Nanobody mutations against a type III pantothenate kinase

The target is a type III pantothenate kinase sequence from a Betaproteobacteria bacterium, possibly just one domain of the enzyme. The site spans two short helical stretches and their neighboring loops. All structures and outcomes here are model predictions, with no experiment behind them.

Target sequence: MILVLDCGNSRLKWGLAGPHGWVSQGNVANQEIGTLALRDWQNLPRPARVVGVNVAGEATRVRVEAQLDRRAPPRC

Starting nanobody: QVQLVESGGGLVQAGGSLRLSCAASGYTSRIKAVGWYRQAPGKERELVAGILLAVGWTYYADSVKGRFTISRDNAKNTVYLQMNSLKPEDTAVYYCAAGFFDGGLTLYWGQGTQVTVSS

Predicted starting complex, target first:
């Protein structure tokens, strides 16, 4: 499964992609990205990869990474 | 494998303060995020405050900004919610939950503590 991130100016869009399409997807205001593990991402399967598109800067990457048990940050 | 115990709830007059504690036991070193939630009778559970432990980033719902403060004591494996300027609409059962990575994103819940704010 692949977690796909699209880091817009005001909102982060996200989707968990499986072999047959989207398993789960949503979006969150940029100032609330750190709540994903406490809301939208609870009980999600562990993604094998995290892929990011668009710019969101270091703060978004750090907040996403802090919620995931992964070394490689997303490219936002 | 992780147990959470909330404490510090009770009856308080409007304008008063309470401090909730969420004490974690078990394999606590893997916890990444902690949230305080509340659920009033007949309403959905809502996230009121959260903290990302690795970086110290905090979140507050608009209804509690400026009144509630989330904090942590790593030596005690405890997260606190300081609730000031309490209002009757803050009356709810308060739950803490912790994000734990083991094969996926897992959220572990406490049993809750009642907060009642009288006018």
């Amino acid at each position: 499964m692949i977690l796909v991130l699209d880091c817009g100016n005001s909102r982060l869009k996200w989707g968990l992609a499986g072999p047959h399409g989207w398993v789960s997807q949503g979006n969150v205001a940029n100032q609330e990205i750190g709540t994903l593990a406490l809301r939208d991402w609870q009980n999600l399967p562990r993604p094998a990869r995290v892929v990011g598109v668009n710019v969101a800067g270091e703060a978004t990457r750090v907040r996403v990474e802090a919620q995931l048990d992964r070394r490689a940050p997303p490219r936002c | 494998q992780v147990q959470l115990v909330e404490s510090g709830g009770g009856l308080v007059q409007a304008g008063g303060s309470l401090r909730l504690s969420c004490a974690a036991s078990g394999y606590t070193s893997r916890i990444k995020a902690v949230g305080w939630y509340r659920q009033a009778p007949g309403k959905e559970r809502e996230l009121v405050a959260g903290i990302l432990l690795a970086v110290g980033w905090t979140y507050y719902a608009d209804s509690v900004k400026g009144r509630f403060t989330i904090s942590r004591d790593n030596a005690k494996n405890t997260v606190y919610l300081q609730m000031n300027s309490l209002k009757p609409e803050d009356t709810a059962v308060y739950y803490c939950a912790a994000g734990f990575f083991d094969g996926g994103l897992t959220l572990y819940w406490g049993q809750g503590t009642q907060v009642t704010v009288s006018s």

Numbering runs sequentially along each chain, without an antibody scheme. Each trial mutates the best design so far, called the reference, and is compared with it.

Trial 1 is I51L/G104D, in CDR2 and CDR3. The starting nanobody cannot be placed reliably on the target, so neither old residue has known contacts. As a result of the pair, predicted affinity decreases. The variant has no dependable placement either, leaving the drop unexplained, and both mutations are discarded.

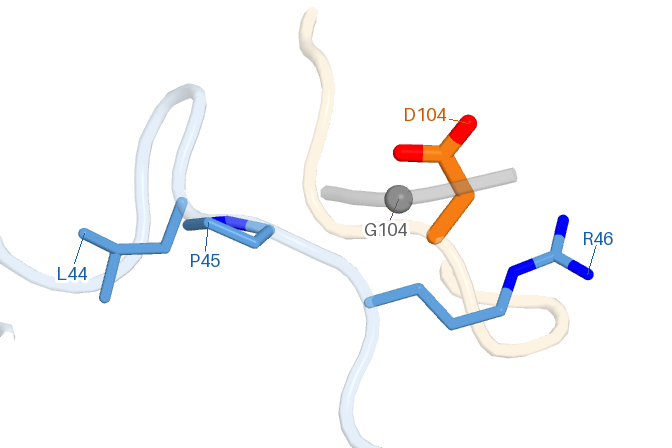
G104D near target Leu44, Pro45 and Arg46, with the old side chain gray, the new one orange and target residues blue. Throughout, dashed lines are the polar contacts of just the one model drawn; the text counts only contacts that most of the models share.

Trial 2, W57Y/F101L, shrinks an aromatic in CDR2 and replaces another in CDR3, again without known contacts. The predicted consequence for complex formation is a loss. The binding mode remains uncertain and neither mutation can be singled out, so the start stays the reference.

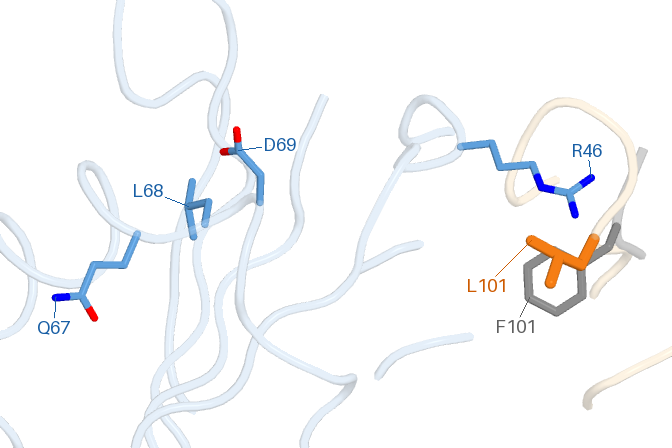
F101L with target Arg46, Gln67, Leu68 and Asp69.

Trial 3, G99A, adds a methyl group to a CDR3 glycine whose partners are unknown. It likely favors complex formation and becomes the reference. The model now settles on a pose, with binder Ala99 against target Ala37. The methyl may fill a small hydrophobic gap, and alanine may also restrain the loop.

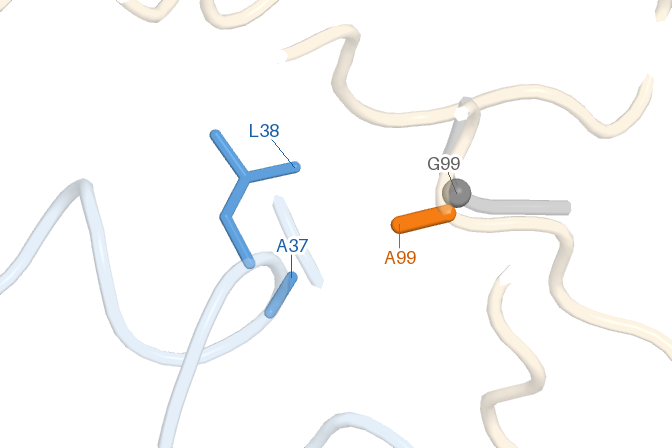
G99A with target Ala37 and Leu38.

Trial 4 is Y59F in CDR2, where the tyrosine lies against target Glu32 and Thr35 and hydrogen-bonds to Arg39. Predicted binding after Y59F is far worse than that of the reference, and the pose becomes unreliable. Only the hydroxyl is gone, which suggests that its polar contact helps anchor this design. Tyrosine stays.

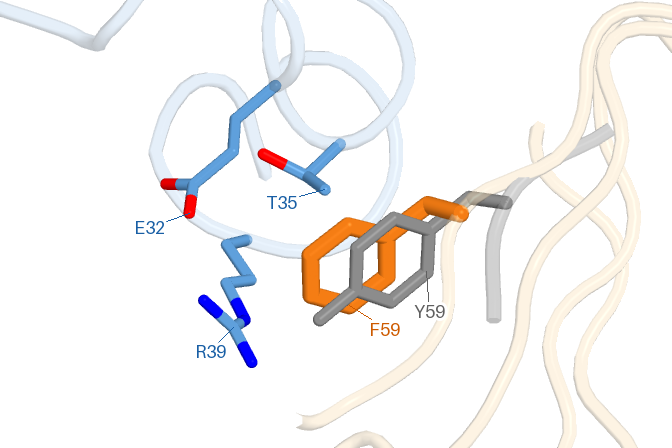
Y59F with target Glu32, Thr35 and Arg39.

Trial 5 is D102G/G103K in CDR3. Binder Asp102 has no lasting contact, and Gly103 only grazes target Pro45 and Arg46. This variant's predicted binding is stronger than the reference's, and both mutations are kept. Each new residue hydrogen-bonds through its backbone to target Arg46, with Lys103 pairing main chain to main chain. Moving the glycine may let the loop turn more comfortably, though the two contributions cannot be separated.

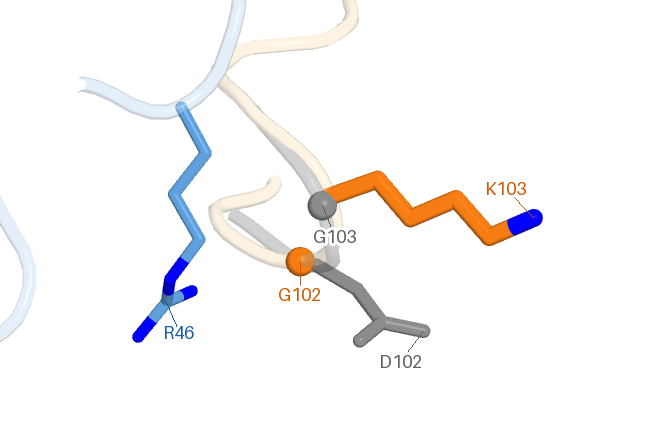
D102G/G103K with target Arg46.

Trial 6, K32Y, replaces a CDR1 lysine that rests against target Gln67. Set against the reference, the variant is predicted to be a much weaker binder, and it is dropped. No trustworthy pose remains. A rigid ring may not fit where a flexible chain does, and losing the positive charge near target Asp69 could also matter.

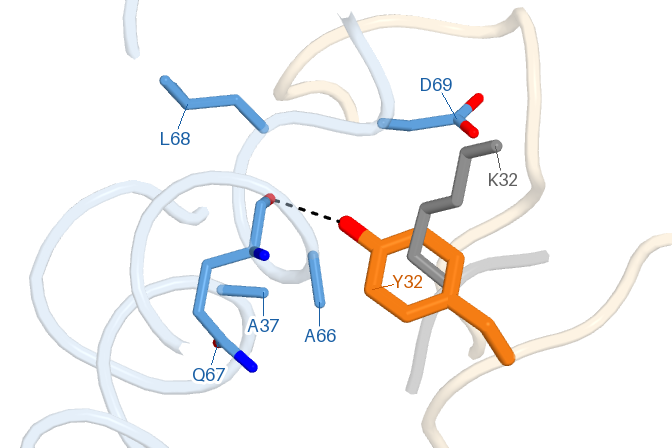
K32Y with target Ala37, Ala66, Gln67, Leu68 and Asp69.

Trial 7 is W57Y alone. The tryptophan covers target Gly34, Thr35 and Arg63. With this mutation, predicted affinity holds about level, so the reference is unchanged. Tyrosine keeps the Gly34 and Arg63 contacts, loses Thr35 and adds a hydrogen bond to the backbone of target Gln31. The polar gain plausibly offsets the smaller ring.

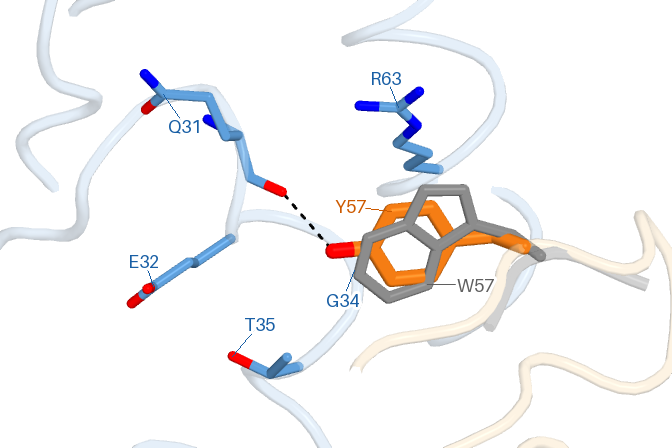
W57Y with target Gln31, Glu32, Gly34, Thr35 and Arg63.

Trial 8 is F101L alone, at a phenylalanine touching target Arg46, Leu68 and Asp69. The modelled effect on complex formation is a gain, and the mutation is carried forward. Leucine touches the same three residues while the surrounding loop adjusts. Binder Leu105 gains packing against target Leu68 and loses it against Leu44, and the backbone hydrogen bonds from binder Gly102 to target Arg46 and binder Leu107 to target Gln42 disappear. The smaller side chain may seat the loop better, but the contacts do not clearly explain the gain. The same mutation was part of the losing pair in trial 2, so context may matter.

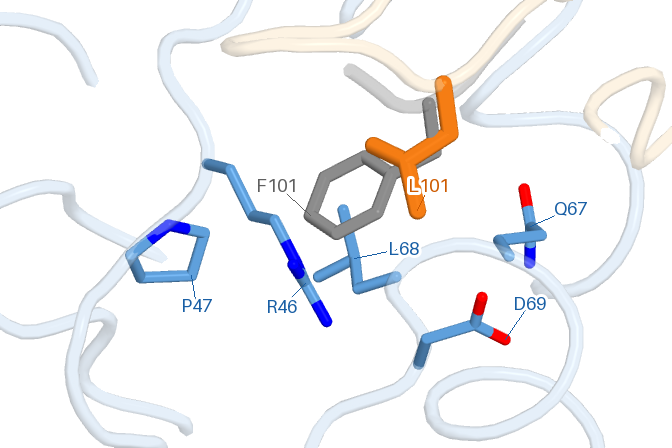
F101L with target Arg46, Pro47, Gln67, Leu68 and Asp69.

Trial 9, A33K, changes a CDR1 alanine that sits against target Leu38. It likely disfavors complex formation strongly and is not kept. The model can no longer place the binder with confidence, probably because a long, charged side chain cannot fit a tight hydrophobic contact.

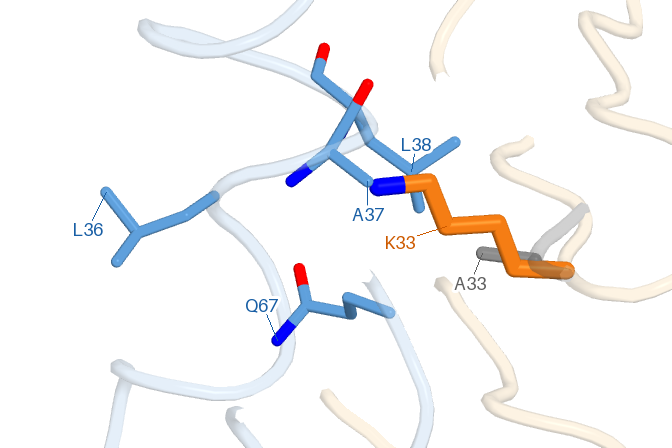
A33K laid onto the reference pose, with target Leu36, Ala37, Leu38 and Gln67.

Trial 10 repeats W57Y on the current reference, where the tryptophan touches target Glu32, Gly34, Thr35 and Arg63. Expected binding is on par with that of the reference, which stands. Tyrosine gives up Glu32, keeps the others and again bonds to the target Gln31 backbone. Either aromatic seems to serve.

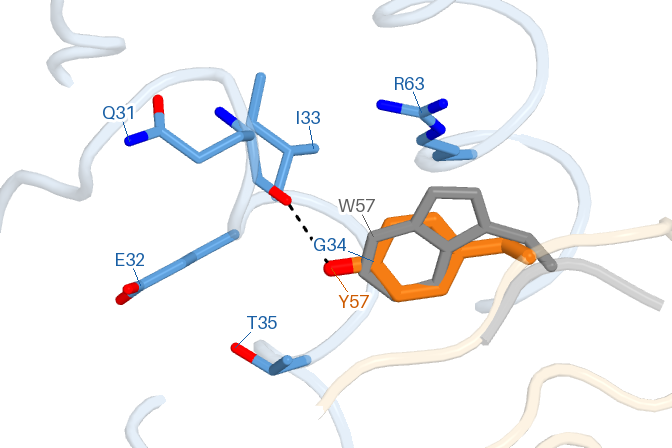
W57Y with target Gln31, Glu32, Ile33, Gly34, Thr35 and Arg63.

Trial 11 is V34I, at a CDR1 valine that only brushes target Leu38. Here predicted binding roughly matches the reference's, and valine is retained. Isoleucine makes the same marginal contact, so its extra carbon apparently adds nothing to the interface.

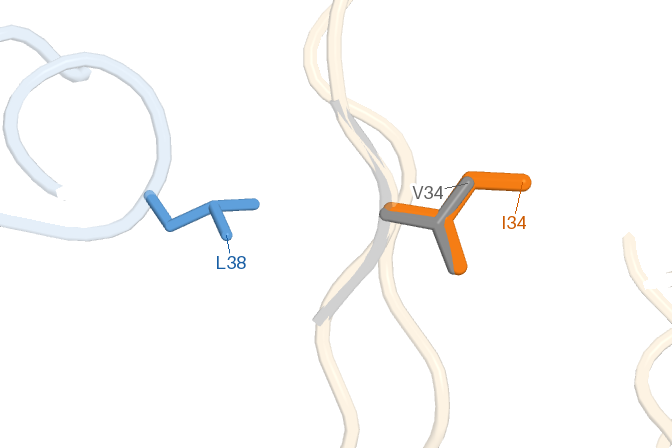
V34I with target Leu38.

Trial 12, G35N, alters the adjacent glycine, also in faint contact with target Leu38. Compared with the reference, the variant is modelled as a far weaker binder and is set aside. It has no reliable pose. Glycine may be leaving room for the target leucine, room that a polar asparagine would crowd.

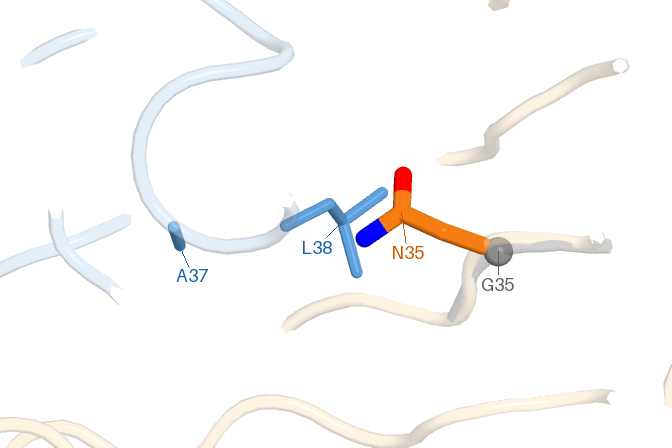
G35N laid onto the reference pose, with target Ala37 and Leu38.

Trial 13 is T28I in CDR1, where the threonine makes no consistent target contact. After the swap, computed affinity stays about the same, and the reference does not change. Isoleucine does not engage the target either, so its added hydrophobicity presumably goes unused.

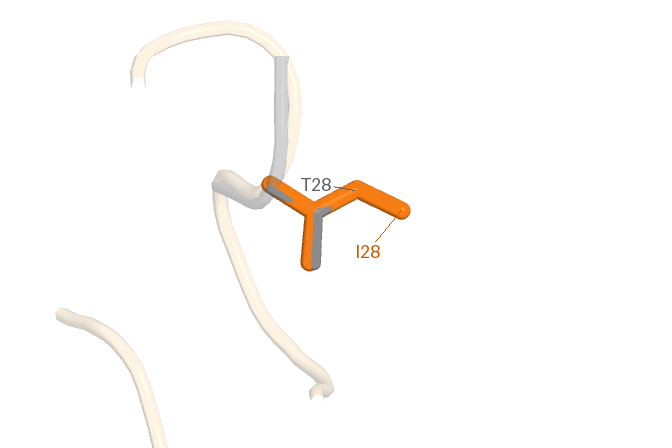
T28I, with no target residue close enough to draw.

Trial 14 combines A33D/V34I/Y59I. Binder Ala33 contacts target Leu38 and Val34 skims it, while Tyr59 meets target Glu32 and Thr35 and bonds to Arg39. The predicted consequence is a large loss, with no dependable pose, and the set is discarded. V34I was neutral alone, so suspicion falls on placing a charge against the target leucine and removing the tyrosine, though neither is isolated here.

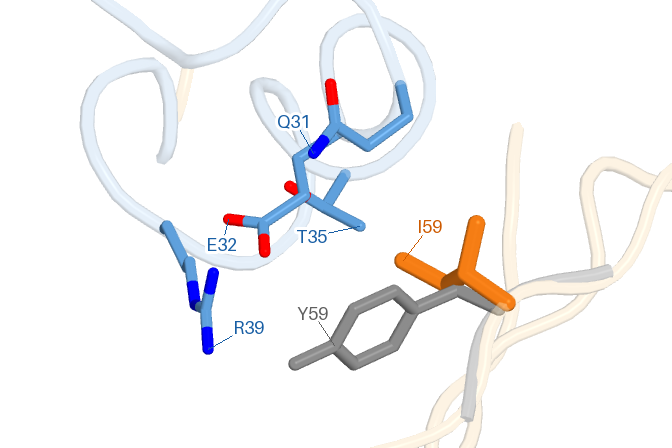
Y59I laid onto the reference pose, with target Gln31, Glu32, Thr35 and Arg39.

Trial 15, A33V, puts a branched hydrophobic residue in place of the alanine against target Leu38. It likely disfavors complex formation by a wide margin, so alanine stays. Valine still touches Leu38, but the interface shifts. Binder Lys32, Tyr37 and Leu52 gain contacts with the target's Gln67 backbone, Leu38 and Ala66, respectively. Meanwhile binder Ala99 loses target Ala37, and binder Leu101 loses target Arg46 and Leu68. Taken with the lysine and aspartate variants, this points to a size limit at position 33, where extra bulk seems to dislodge CDR3.

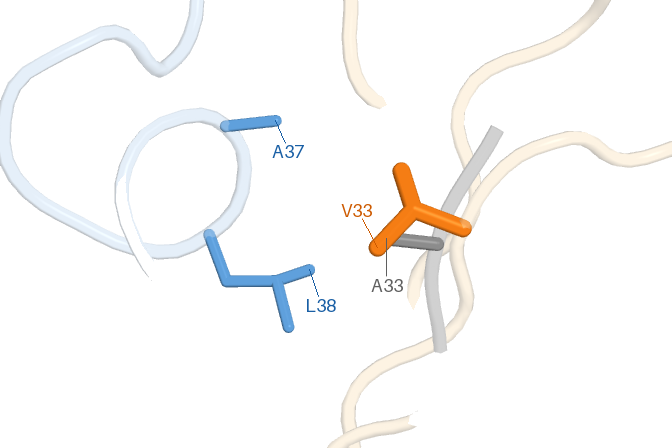
A33V with target Ala37 and Leu38.

Trial 16 is G56P/W57Y/L105W. In CDR2, Gly56 has no persistent contact and Trp57 covers target Glu32, Gly34, Thr35 and Arg63. In CDR3, Leu105 touches target Ala37, Trp41 and Leu68 and pairs backbones with Leu44. Predicted binding is better than that of the reference, and all three mutations are kept.

Binder Trp105 retains those contacts, adds packing against target Leu44 and Pro47, pairs backbones with Asn43 and hydrogen-bonds to the Gln67 backbone. Binder Tyr57 bonds to the backbones of target Gln31 and Gly34 and stays against Arg63, which binder Val55 now contacts and Pro56 grazes. A salt bridge from binder Lys32 to target Asp69 is lost. The larger indole plausibly fills a hydrophobic hollow and proline may stiffen CDR2, but no mutation can take the credit alone.

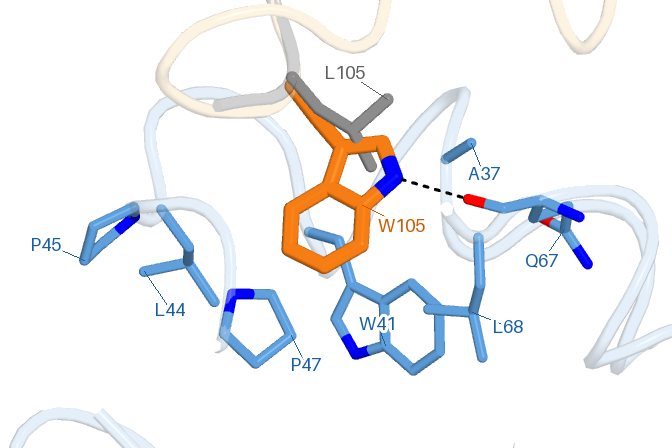
L105W with target Ala37, Trp41, Leu44, Pro45, Pro47, Gln67 and Leu68.

The best design overall is G56P/W57Y/G99A/F101L/D102G/G103K/L105W, with a confidently modelled interface and far better predicted binding than the start.

Final nanobody: QVQLVESGGGLVQAGGSLRLSCAASGYTSRIKAVGWYRQAPGKERELVAGILLAVPYTYYADSVKGRFTISRDNAKNTVYLQMNSLKPEDTAVYYCAAAFLGKGWTLYWGQGTQVTVSS

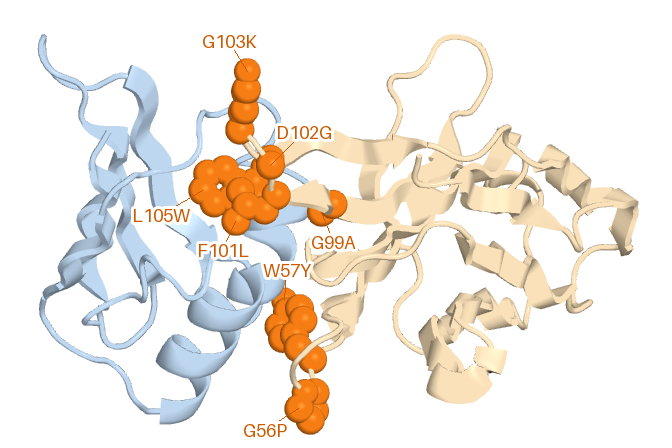
The final complex, with the target pale blue, the binder pale orange and side chains that differ from the start as orange spheres.

For this target, the predictions favor small binder residues around its Ala37 and Leu38: alanine at 33 and 99, and glycine at 35. Framework Tyr37 and Leu47 of the binder also meet target Leu38, though neither was varied. In CDR3, the favored arrangement has leucine at 101, a backbone at 101 to 103 that hydrogen-bonds to target Arg46, and a large hydrophobic side chain at 105 among target Trp41, Leu44, Pro47 and Leu68. Tryptophan's advantage there is seen only in combination.

In CDR2, the models favor tyrosine or tryptophan at 57, over target Gly34 and Arg63, with binder Leu52, Ala54 and Val55 lining the target helix from Val62 to Gln67. They also favor keeping binder Tyr59 and Lys32, even though their respective bonds to target Arg39 and Asp69 are absent from the final model. The changes to avoid are bulk at binder positions 33 and 35, tyrosine at 32 and loss of the hydroxyl at 59, while isoleucine at 28 or 34 brings no predicted benefit.